Researcher: One arginine stands out on this target, a positive charge on a helical surface otherwise rich in methionines, leucines and aromatic rings. The target is the 4-vinyl reductase 4VR domain-containing protein from Candidatus Bathyarchaeota archaeon, perhaps only one domain of it. What faces that arginine in the starting binder? Here are the sequences.
Target: MESVDTGRVCFNPEGFKAFLITLQDTYKSAGSAMIFQMSQRYAEYLISELYPLEEDEYEDLLEAIDKRFRHLRNLGWGEFKVTRYDHEEGVVMVQGKIGFSSLSCGEKDDAMCLFIKGGLVGGVGSILNKDFEIHLEDCVENEDRIECLFKLKTDNLSSI
Starting binder: NDEEKEKRNELMLKEYVAMFKLLFNQTDADEETAKKFIRKAVYQFAKDFGFSDELAEAVLDALL

Here is the predicted structure of the unmutated complex.
Amino acid sequence: MESVDTGRVCFNPEGFKAFLITLQDTYKSAGSAMIFQMSQRYAEYLISELYPLEEDEYEDLLEAIDKRFRHLRNLGWGEFKVTRYDHEEGVVMVQGKIGFSSLSCGEKDDAMCLFIKGGLVGGVGSILNKDFEIHLEDCVENEDRIECLFKLKTDNLSSI
Amino acid sequence: NDEEKEKRNELMLKEYVAMFKLLFNQTDADEETAKKFIRKAVYQFAKDFGFSDELAEAVLDALL
């Protein structure tokens, strides 16, 4: 028997964040890895199966990334924008504008930050066909939301 | 102990599957394609953490 399809289950962001925190509390560093890797794999799936690049999008990969970022905004993950792409250094800078309750600035291993980092590595990495490492470079609170700056860095310079 | 560690590993994999099911339930993903992807991701996670393929398969068979 296929399980009963009761329709879509909508989760609120605070509940999702609490679930992620519970994974960290229960499994410590392995929980953090679960959050990051799950987000990374999910983003890779989204690019490969739901929002694959169209033939003409390969002519402007930055626009392809921004198009997928607009979809993430519509899903409620936050507003993201590539603010710098340095092909020679293998660097992509991404600005995120995220609701204050979704992130805690200054917490080293904030669960939601790990989820966002994994998603950026998986999504941007899939579109650019690169293995990125990611760092939170800056996190600034303003009146309405938290603005974060992520640095994605790859050593895979030869195949773009 | 070994029994406690195996139970912890099983619970971790179950939570990993549950996280994917939650996320895919928010999309228009084809169920068969999503299950295939979840299997790949879980086997990779198990490999990365040194869990046996048998444990991963048992969890996937129970939950997918």
């Amino acid at each position: 028997m296929e399980s009963v399809d009761t329709g879509r289950v909508c989760f609120n962001p605070e509940g999702f964040k609490a679930f992620l925190i519970t994974l960290q509390d229960t499994y410590k560093s392995a929980g953090s890895a679960m959050i990051f890797q799950m987000s990374q794999r999910y983003a890779e799936y989204l690019i490969s199966e739901l929002y694959p690049l169209e033939e003409d999008e390969y002519e402007d990969l930055l626009e392809a990334i921004d198009k997928r970022f607009r979809h993430l905004r519509n899903l409620g993950w936050g507003e993201f924008k590539v603010t710098r792409y340095d092909h020679e250094e293998g660097v992509v800078m991404v600005q995120g504008k995220i609701g204050f309750s979704s992130l805690s600035c200054g917490e080293k291993d904030d669960a939601m930050c790990l989820f966002i980092k994994g998603g950026l590595v998986g999504g941007v990495g899939s579109i650019l066909n690169k293995d990125f490492e990611i760092h939170l470079e800056d996190c600034v609170e303003n009146e309405d939301r938290i603005e974060c700056l992520f640095k994605l860095k790859t050593d895979n310079l030869s195949s773009i | 102990n070994d029994e406690e560690k195996e139970k912890r590993n099983e619970l971790m994999l179950k939570e990993y599957v549950a996280m994917f099911k939650l996320l895919f339930n928010q999309t228009d993903a084809d169920e068969e394609t999503a299950k295939k992807f979840i299997r790949k991701a879980v086997y990779q996670f198990a490999k990365d953490f040194g869990f046996s393929d048998e444990l991963a398969e048992a969890v996937l068979d129970a939950l997918l």

Modeller: It is the target's Arg41, and the binder's Phe20, Phe37 and Ala41 lie against it. Helix 1 of this 64-residue minibinder supplies most of the interface, helix 2 the rest. Everything we discuss here, structures and outcomes alike, is computed; none of it has been measured.

Researcher: Start on helix 1, with Phe20 beside Arg41 and Leu23 in a pocket of the target's Phe16, Met38, Tyr42, Trp77 and Phe115. Describe the change in predicted affinity from F20Y/L23W.

Modeller: Predicted affinity falls, so the parent sequence stays as it was. Leu23 fills that pocket and its backbone hydrogen-bonds to the target's Tyr42. The model finds no dependable placement for either new side chain. Tryptophan's larger size may suit the pocket poorly, but the swaps come together and can't be judged separately.

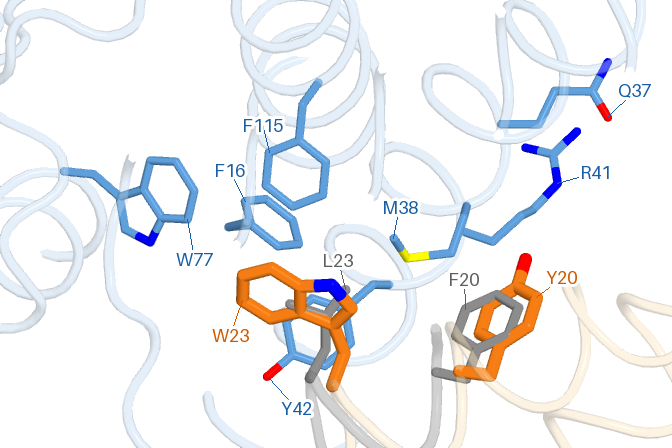
F20Y and L23W beside the target's Phe16, Gln37, Met38, Arg41, Tyr42, Trp77 and Phe115, with the old side chains gray, the new ones orange and the target's residues blue. Throughout, dashed lines are the polar contacts of just the one model drawn; the description keeps to bonds found in a majority of the models.

Researcher: If you try M12A/L23A in the binder, what outcome for binding do you anticipate? Met12 sits a few turns earlier on helix 1, against the target's Tyr27, Ala30 and Met34.

Modeller: A steep predicted decline; the parent sequence is unchanged. Both swaps trim a greasy side chain to a methyl group, and neither alanine is placed reliably. The likely cost is lost hydrophobic contact, though the pair doesn't say which position matters more.

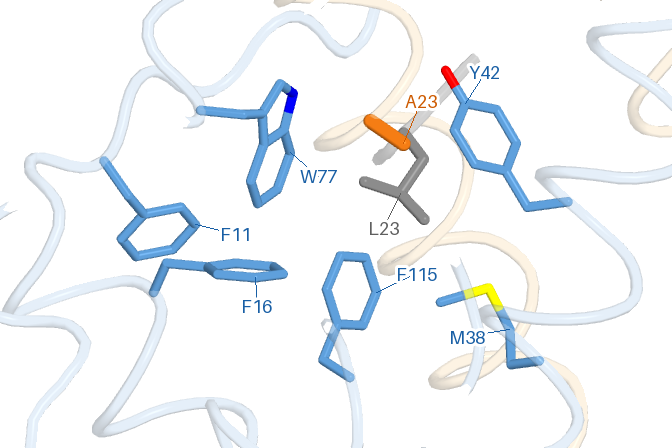
L23A beside the target's Phe11, Phe16, Met38, Tyr42, Trp77 and Phe115.

Researcher: Is binding enhanced by the Y16R variant? Tyr16 is mid-helix 1, touching the target's Met34 and Met38.

Modeller: No, it is strongly diminished by prediction, and the parent sequence keeps its tyrosine. Arginine gets no trustworthy pose. My inference is that a positive charge is a poor exchange for an aromatic ring beside two methionines.

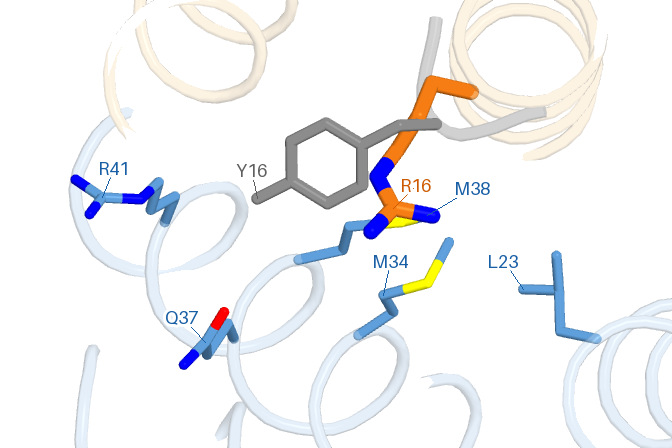
Y16R beside the target's Leu23, Met34, Gln37, Met38 and Arg41.

Researcher: Tell me plainly whether R8A/E15R helps or harms. Both are on helix 1: Arg8 lies on the target's Tyr27, Glu15 on its Leu23.

Modeller: It harms predicted binding, so neither swap is kept. Ala8 has no lasting contact with the target. Arg15 leaves Leu23 and instead lies on Tyr27, with a hydrogen bond to it. Helix 2 also gains contacts, including Phe45 with the target's Ala33. The gains evidently don't compensate, and the contacts don't show which swap is to blame.

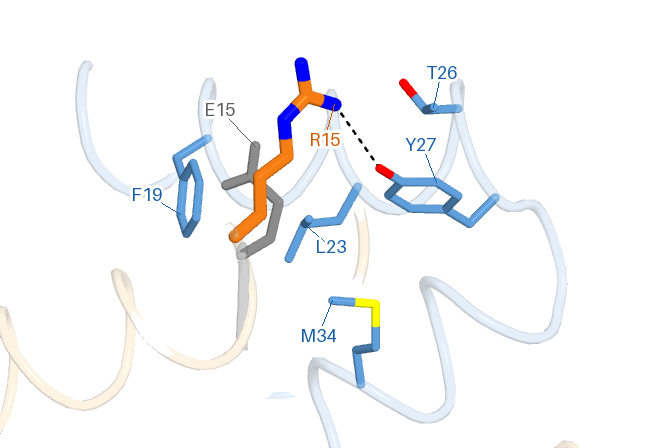
E15R beside the target's Phe19, Leu23, Thr26, Tyr27 and Met34.

Researcher: Rank R8H/Q26M against the parent sequence. Gln26 is near the end of helix 1, by the target's Phe11.

Modeller: The parent sequence is the predicted stronger binder, and it carries on. His8 still rests on the target's Tyr27, but Met26 has only marginal contact with the target's Arg8, Val9 and Phe11. Thr27, next door in the loop, also loses the target's Leu50. The weaker contact around position 26 may contribute, but the histidine could too.

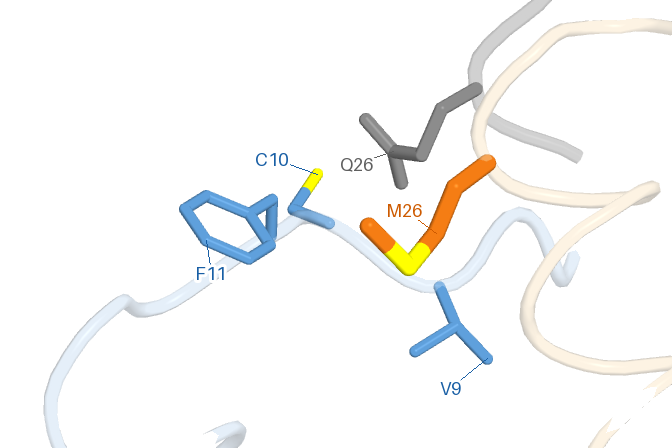
Q26M beside the target's Val9, Cys10 and Phe11.

Researcher: Back to Met12, this time alone. Describe the change in predicted affinity from M12W.

Modeller: Predicted affinity falls sharply, and methionine stays in the parent sequence. Met12 reaches the target's Tyr27, Ala30 and Met34; the tryptophan has no reliable pose there. It is greasy too, so its much larger size is the likelier problem.

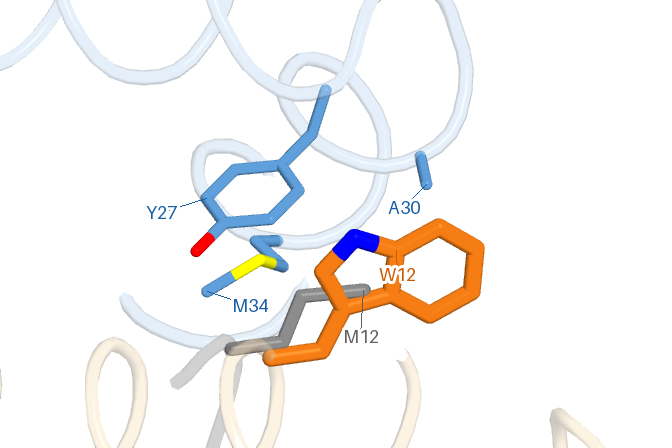
M12W beside the target's Tyr27, Ala30 and Met34.

Researcher: If you try Y16F, which removes only a hydroxyl, what do you anticipate?

Modeller: A predicted decline, less severe than with arginine; the parent sequence stands. Phe16 touches the same target residues, Met34 and Met38, so the contacts don't explain the loss. The missing polar hydroxyl is the obvious suspect, but no hydrogen bond to the target is seen for it.

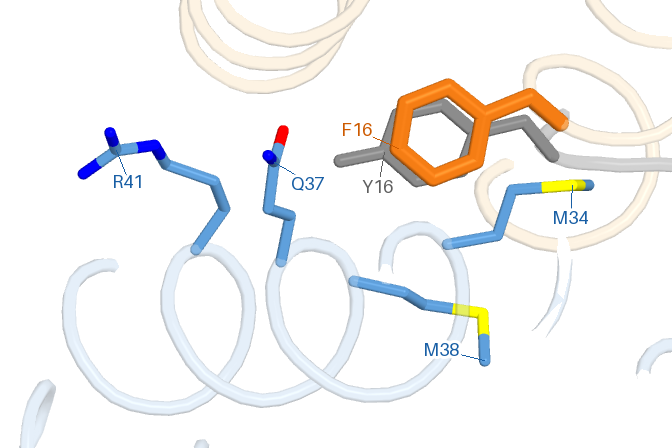
Y16F beside the target's Met34, Gln37, Met38 and Arg41.

Researcher: Is binding enhanced by the L23Y variant, with nothing else altered?

Modeller: No, the model predicts a large loss, and the parent sequence retains Leu23. Again the new side chain can't be placed with confidence in the pocket around the target's Phe16, Met38 and Tyr42. Tyrosine is bulkier than leucine and carries a polar hydroxyl; either could be unwelcome.

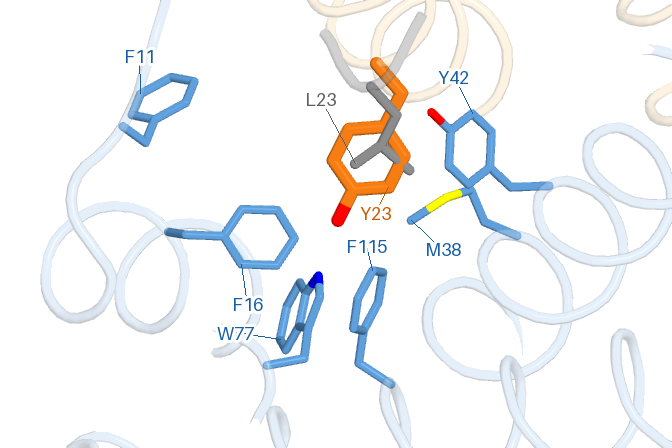
L23Y beside the target's Phe11, Phe16, Met38, Tyr42, Trp77 and Phe115.

Researcher: Does N25S/A41S help or harm? Asn25, late in helix 1, has slight contact with the target's Gly7, Arg8 and Val9; Ala41, on helix 2, lies against Arg41.

Modeller: Neither, really: predicted binding is about the same, and the parent sequence isn't replaced. The Ser25 side chain hydrogen-bonds to the backbone of the target's Val9, and Ser41 keeps the contact with Arg41. These are small, polar-tolerant swaps, and the extra hydrogen bond brings no visible gain.

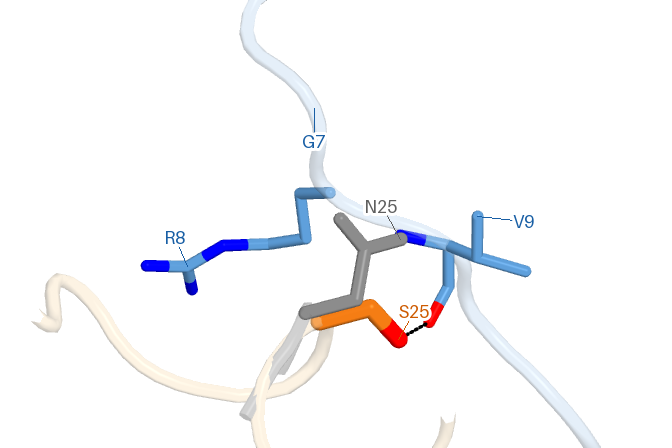
N25S beside the target's Gly7, Arg8 and Val9.

Researcher: Rank A34M against the parent sequence. Ala34 is near the start of helix 2, just within reach of the target's Tyr45.

Modeller: They look equivalent by prediction, so the parent sequence remains. Met34 makes no lasting contact with the target, while neighbouring Thr33 picks up Tyr45. A larger greasy side chain adds little if it finds nothing to touch.

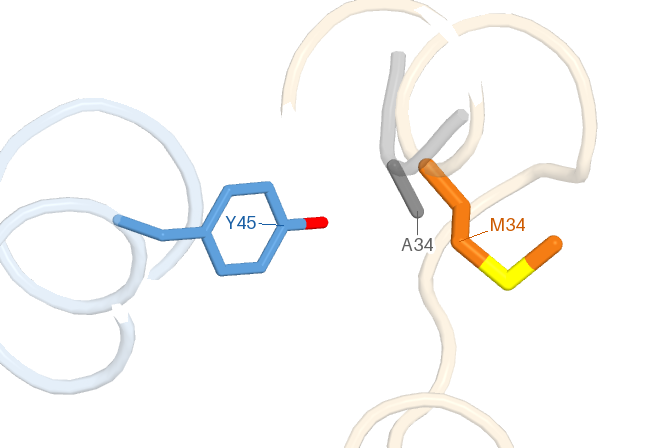
A34M beside the target's Tyr45.

Researcher: Describe the change in predicted affinity from N25S/F45L. Phe45 is on helix 2, against the target's Met34.

Modeller: Predicted affinity rises, and this variant becomes the parent sequence. Leu45 keeps the contact with Met34, and Phe49, further along helix 2, now reaches Met34 as well. Ser25 pairs with the target's Val9, backbone to backbone. N25S also appeared in the neutral N25S/A41S variant, which hints that the smaller leucine matters more, but F45L isn't tested alone.

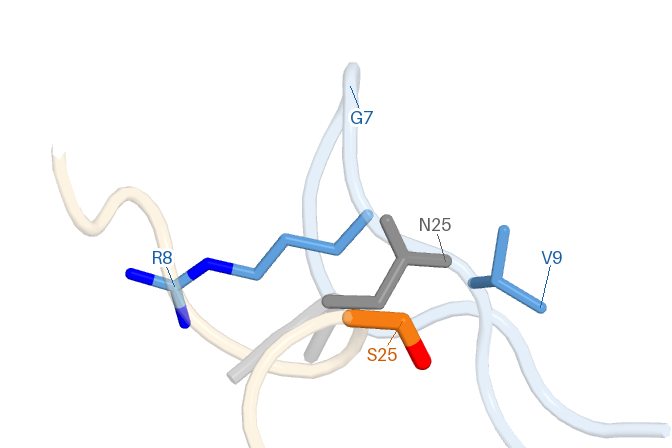
N25S beside the target's Gly7, Arg8 and Val9.

Researcher: From that new parent sequence, what do you anticipate for L22M/L23E? Leu22 touches the target's Phe11 and Phe16.

Modeller: A severe predicted decline, so both leucines stay. Met22 keeps Phe11 but exchanges Phe16 for Phe19. Glu23 keeps Met38, Tyr42 and the backbone hydrogen bond, yet loses Phe16 and Phe115. A negative charge in a greasy, aromatic pocket is a plausible cause, though L22M comes with it.

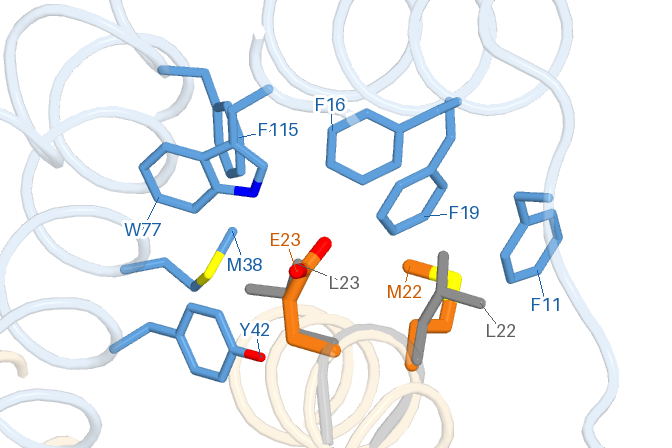
L22M and L23E beside the target's Phe11, Phe16, Phe19, Met38, Tyr42, Trp77 and Phe115.

Researcher: Is binding enhanced by R8V/M19I? Met19 is in the middle of helix 1, against the target's Phe19, Leu23 and Met38.

Modeller: No, it is diminished by prediction, and the parent sequence is kept. Val8 still touches the target's Tyr27, and Ile19 touches the same residues as Met19. Leu22 loses Phe11, while Leu23 gains Trp77. The contacts don't settle the matter, and either swap could be responsible.

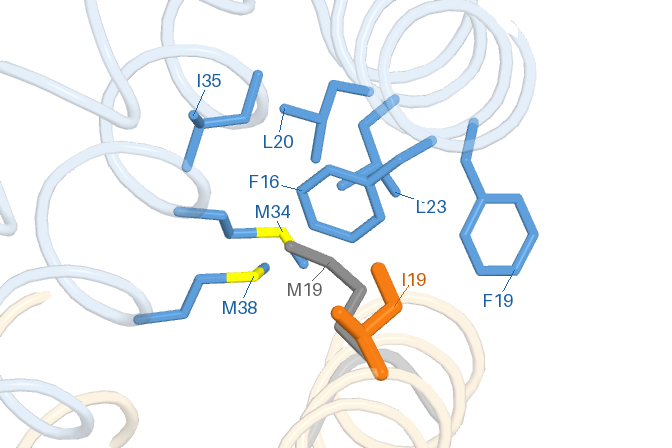
M19I beside the target's Phe16, Phe19, Leu20, Leu23, Met34, Ile35 and Met38.

Researcher: Then tell me plainly whether M19G, which removes that side chain altogether, helps or harms.

Modeller: It helps, and by a large predicted margin; M19G joins the parent sequence. The contacts alone wouldn't suggest it: Gly19 only grazes the target's Phe19 and Met38, Leu22 loses Phe11, and Gln26 loses a backbone hydrogen bond to the target's Arg8. Met12 does gain Ala30. Perhaps the spot is tight and favors minimal bulk, but that is a guess.

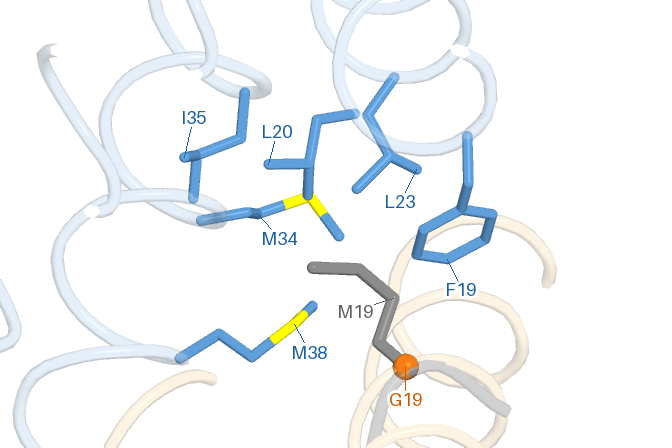
M19G beside the target's Phe19, Leu20, Leu23, Met34, Ile35 and Met38.

Researcher: Rank F20L/T27I against this parent sequence. Thr27 is in the loop after helix 1, by the target's Tyr42 and Leu50.

Modeller: Neither leads; the predictions look equivalent, and the parent sequence stays. Ile27 spreads onto the target's Tyr45, Leu46 and Leu75 too, as a larger greasy side chain can. Against that, Leu20 keeps Met38 but drops Arg41, and Leu23 loses its backbone hydrogen bond to Tyr42. Gains and losses may cancel.

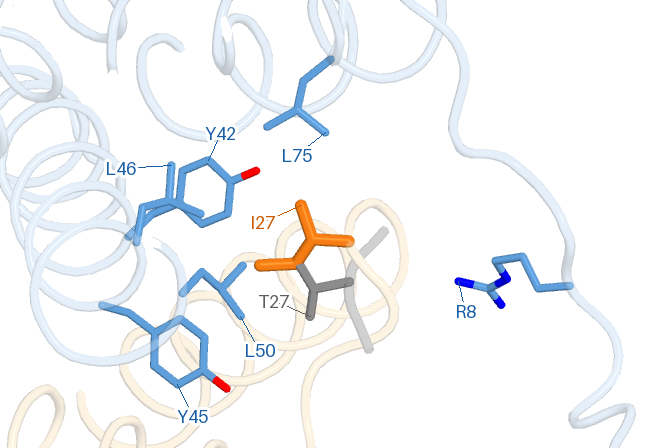
T27I beside the target's Arg8, Tyr42, Tyr45, Leu46, Leu50 and Leu75.

Researcher: Describe the change in predicted affinity from F20L alone.

Modeller: Predicted affinity holds steady, and the parent sequence keeps Phe20. Leu20 again retains Met38 and gives up Arg41. Phe37 on helix 2 also moves off Arg41 and onto the target's Glu49, while Leu45 gains Gln37. Leucine is still greasy, which may be enough here.

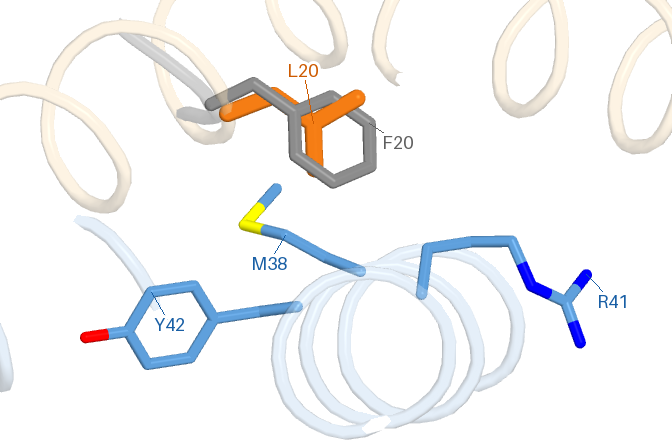
F20L beside the target's Met38, Arg41 and Tyr42.

Researcher: What do you anticipate for L11G/E15S? Leu11 is on helix 1, at the edge of the target's Tyr27.

Modeller: Essentially no change in predicted binding; the parent sequence goes on. The backbones of Gly11 and Met12 now hydrogen-bond to Tyr27, and the Arg8 side chain bonds to that tyrosine's backbone. Ser15 has only light contact where Glu15 lay on Leu23. New polar contacts may offset the lost side-chain bulk.

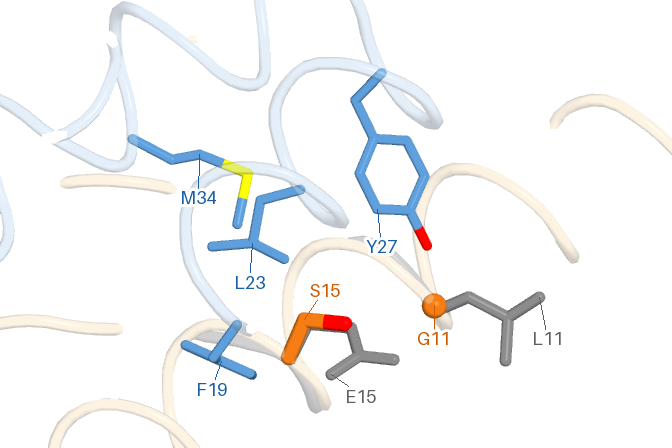
L11G and E15S beside the target's Phe19, Leu23, Tyr27 and Met34.

Researcher: Is binding enhanced by L45A, a further trim at position 45?

Modeller: No, it is greatly diminished by prediction, and Leu45 stays. Alanine loses the target's Met34 and just grazes Gln37. Nearby, Thr33 loses Glu49 and Phe49 loses Ala30. The methyl group is probably too small to replace leucine's greasy contact.

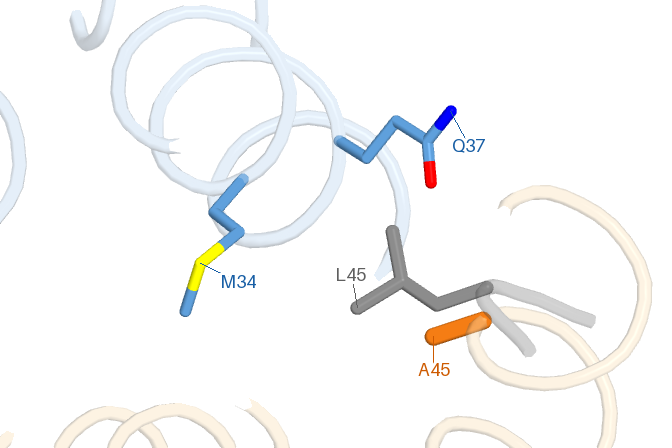
L45A beside the target's Met34 and Gln37.

Researcher: So which sequence stands at the end?

Modeller: The parent sequence carrying N25S, F45L and M19G, predicted to be far stronger than the starting binder.
Final binder: NDEEKEKRNELMLKEYVAGFKLLFSQTDADEETAKKFIRKAVYQLAKDFGFSDELAEAVLDALL

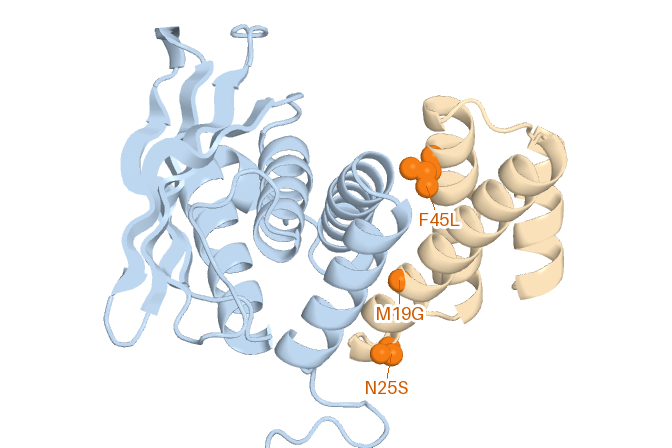
The whole final complex, target pale blue and binder pale orange, with the side chains that differ from the start as orange spheres.

Researcher: What does this target want from a binder?

Modeller: The predictions favor a greasy helix 1 with well-sized side chains. Position 23 is the most demanding: leucine suits the pocket by the target's Phe16, Met38, Tyr42 and Phe115. Tyrosine alone fails badly there, and tryptophan, alanine and glutamate all sit in losing pairs. Position 12 favors methionine over tryptophan, and position 16 wants tyrosine, not arginine or even phenylalanine.

Researcher: And where is size the main question?

Modeller: At position 19, glycine is strongly favored over methionine; isoleucine loses, but only alongside R8V. At position 45, leucine is clearly better than alanine, and probably better than phenylalanine, though that swap came with N25S. Position 20, facing Met38 and Arg41, accepts phenylalanine or leucine.

Researcher: What should be avoided, and what is still open?

Modeller: Avoid charge at position 16 and, probably, at 23, and avoid oversized rings at 12 and 23. Arg8 is best left alone for now: every variant that replaces it does worse, but always with a second swap. Positions 25, 34 and 41 look tolerant of the swaps tried. And extra contacts are no guarantee: several variants gain them without any predicted benefit.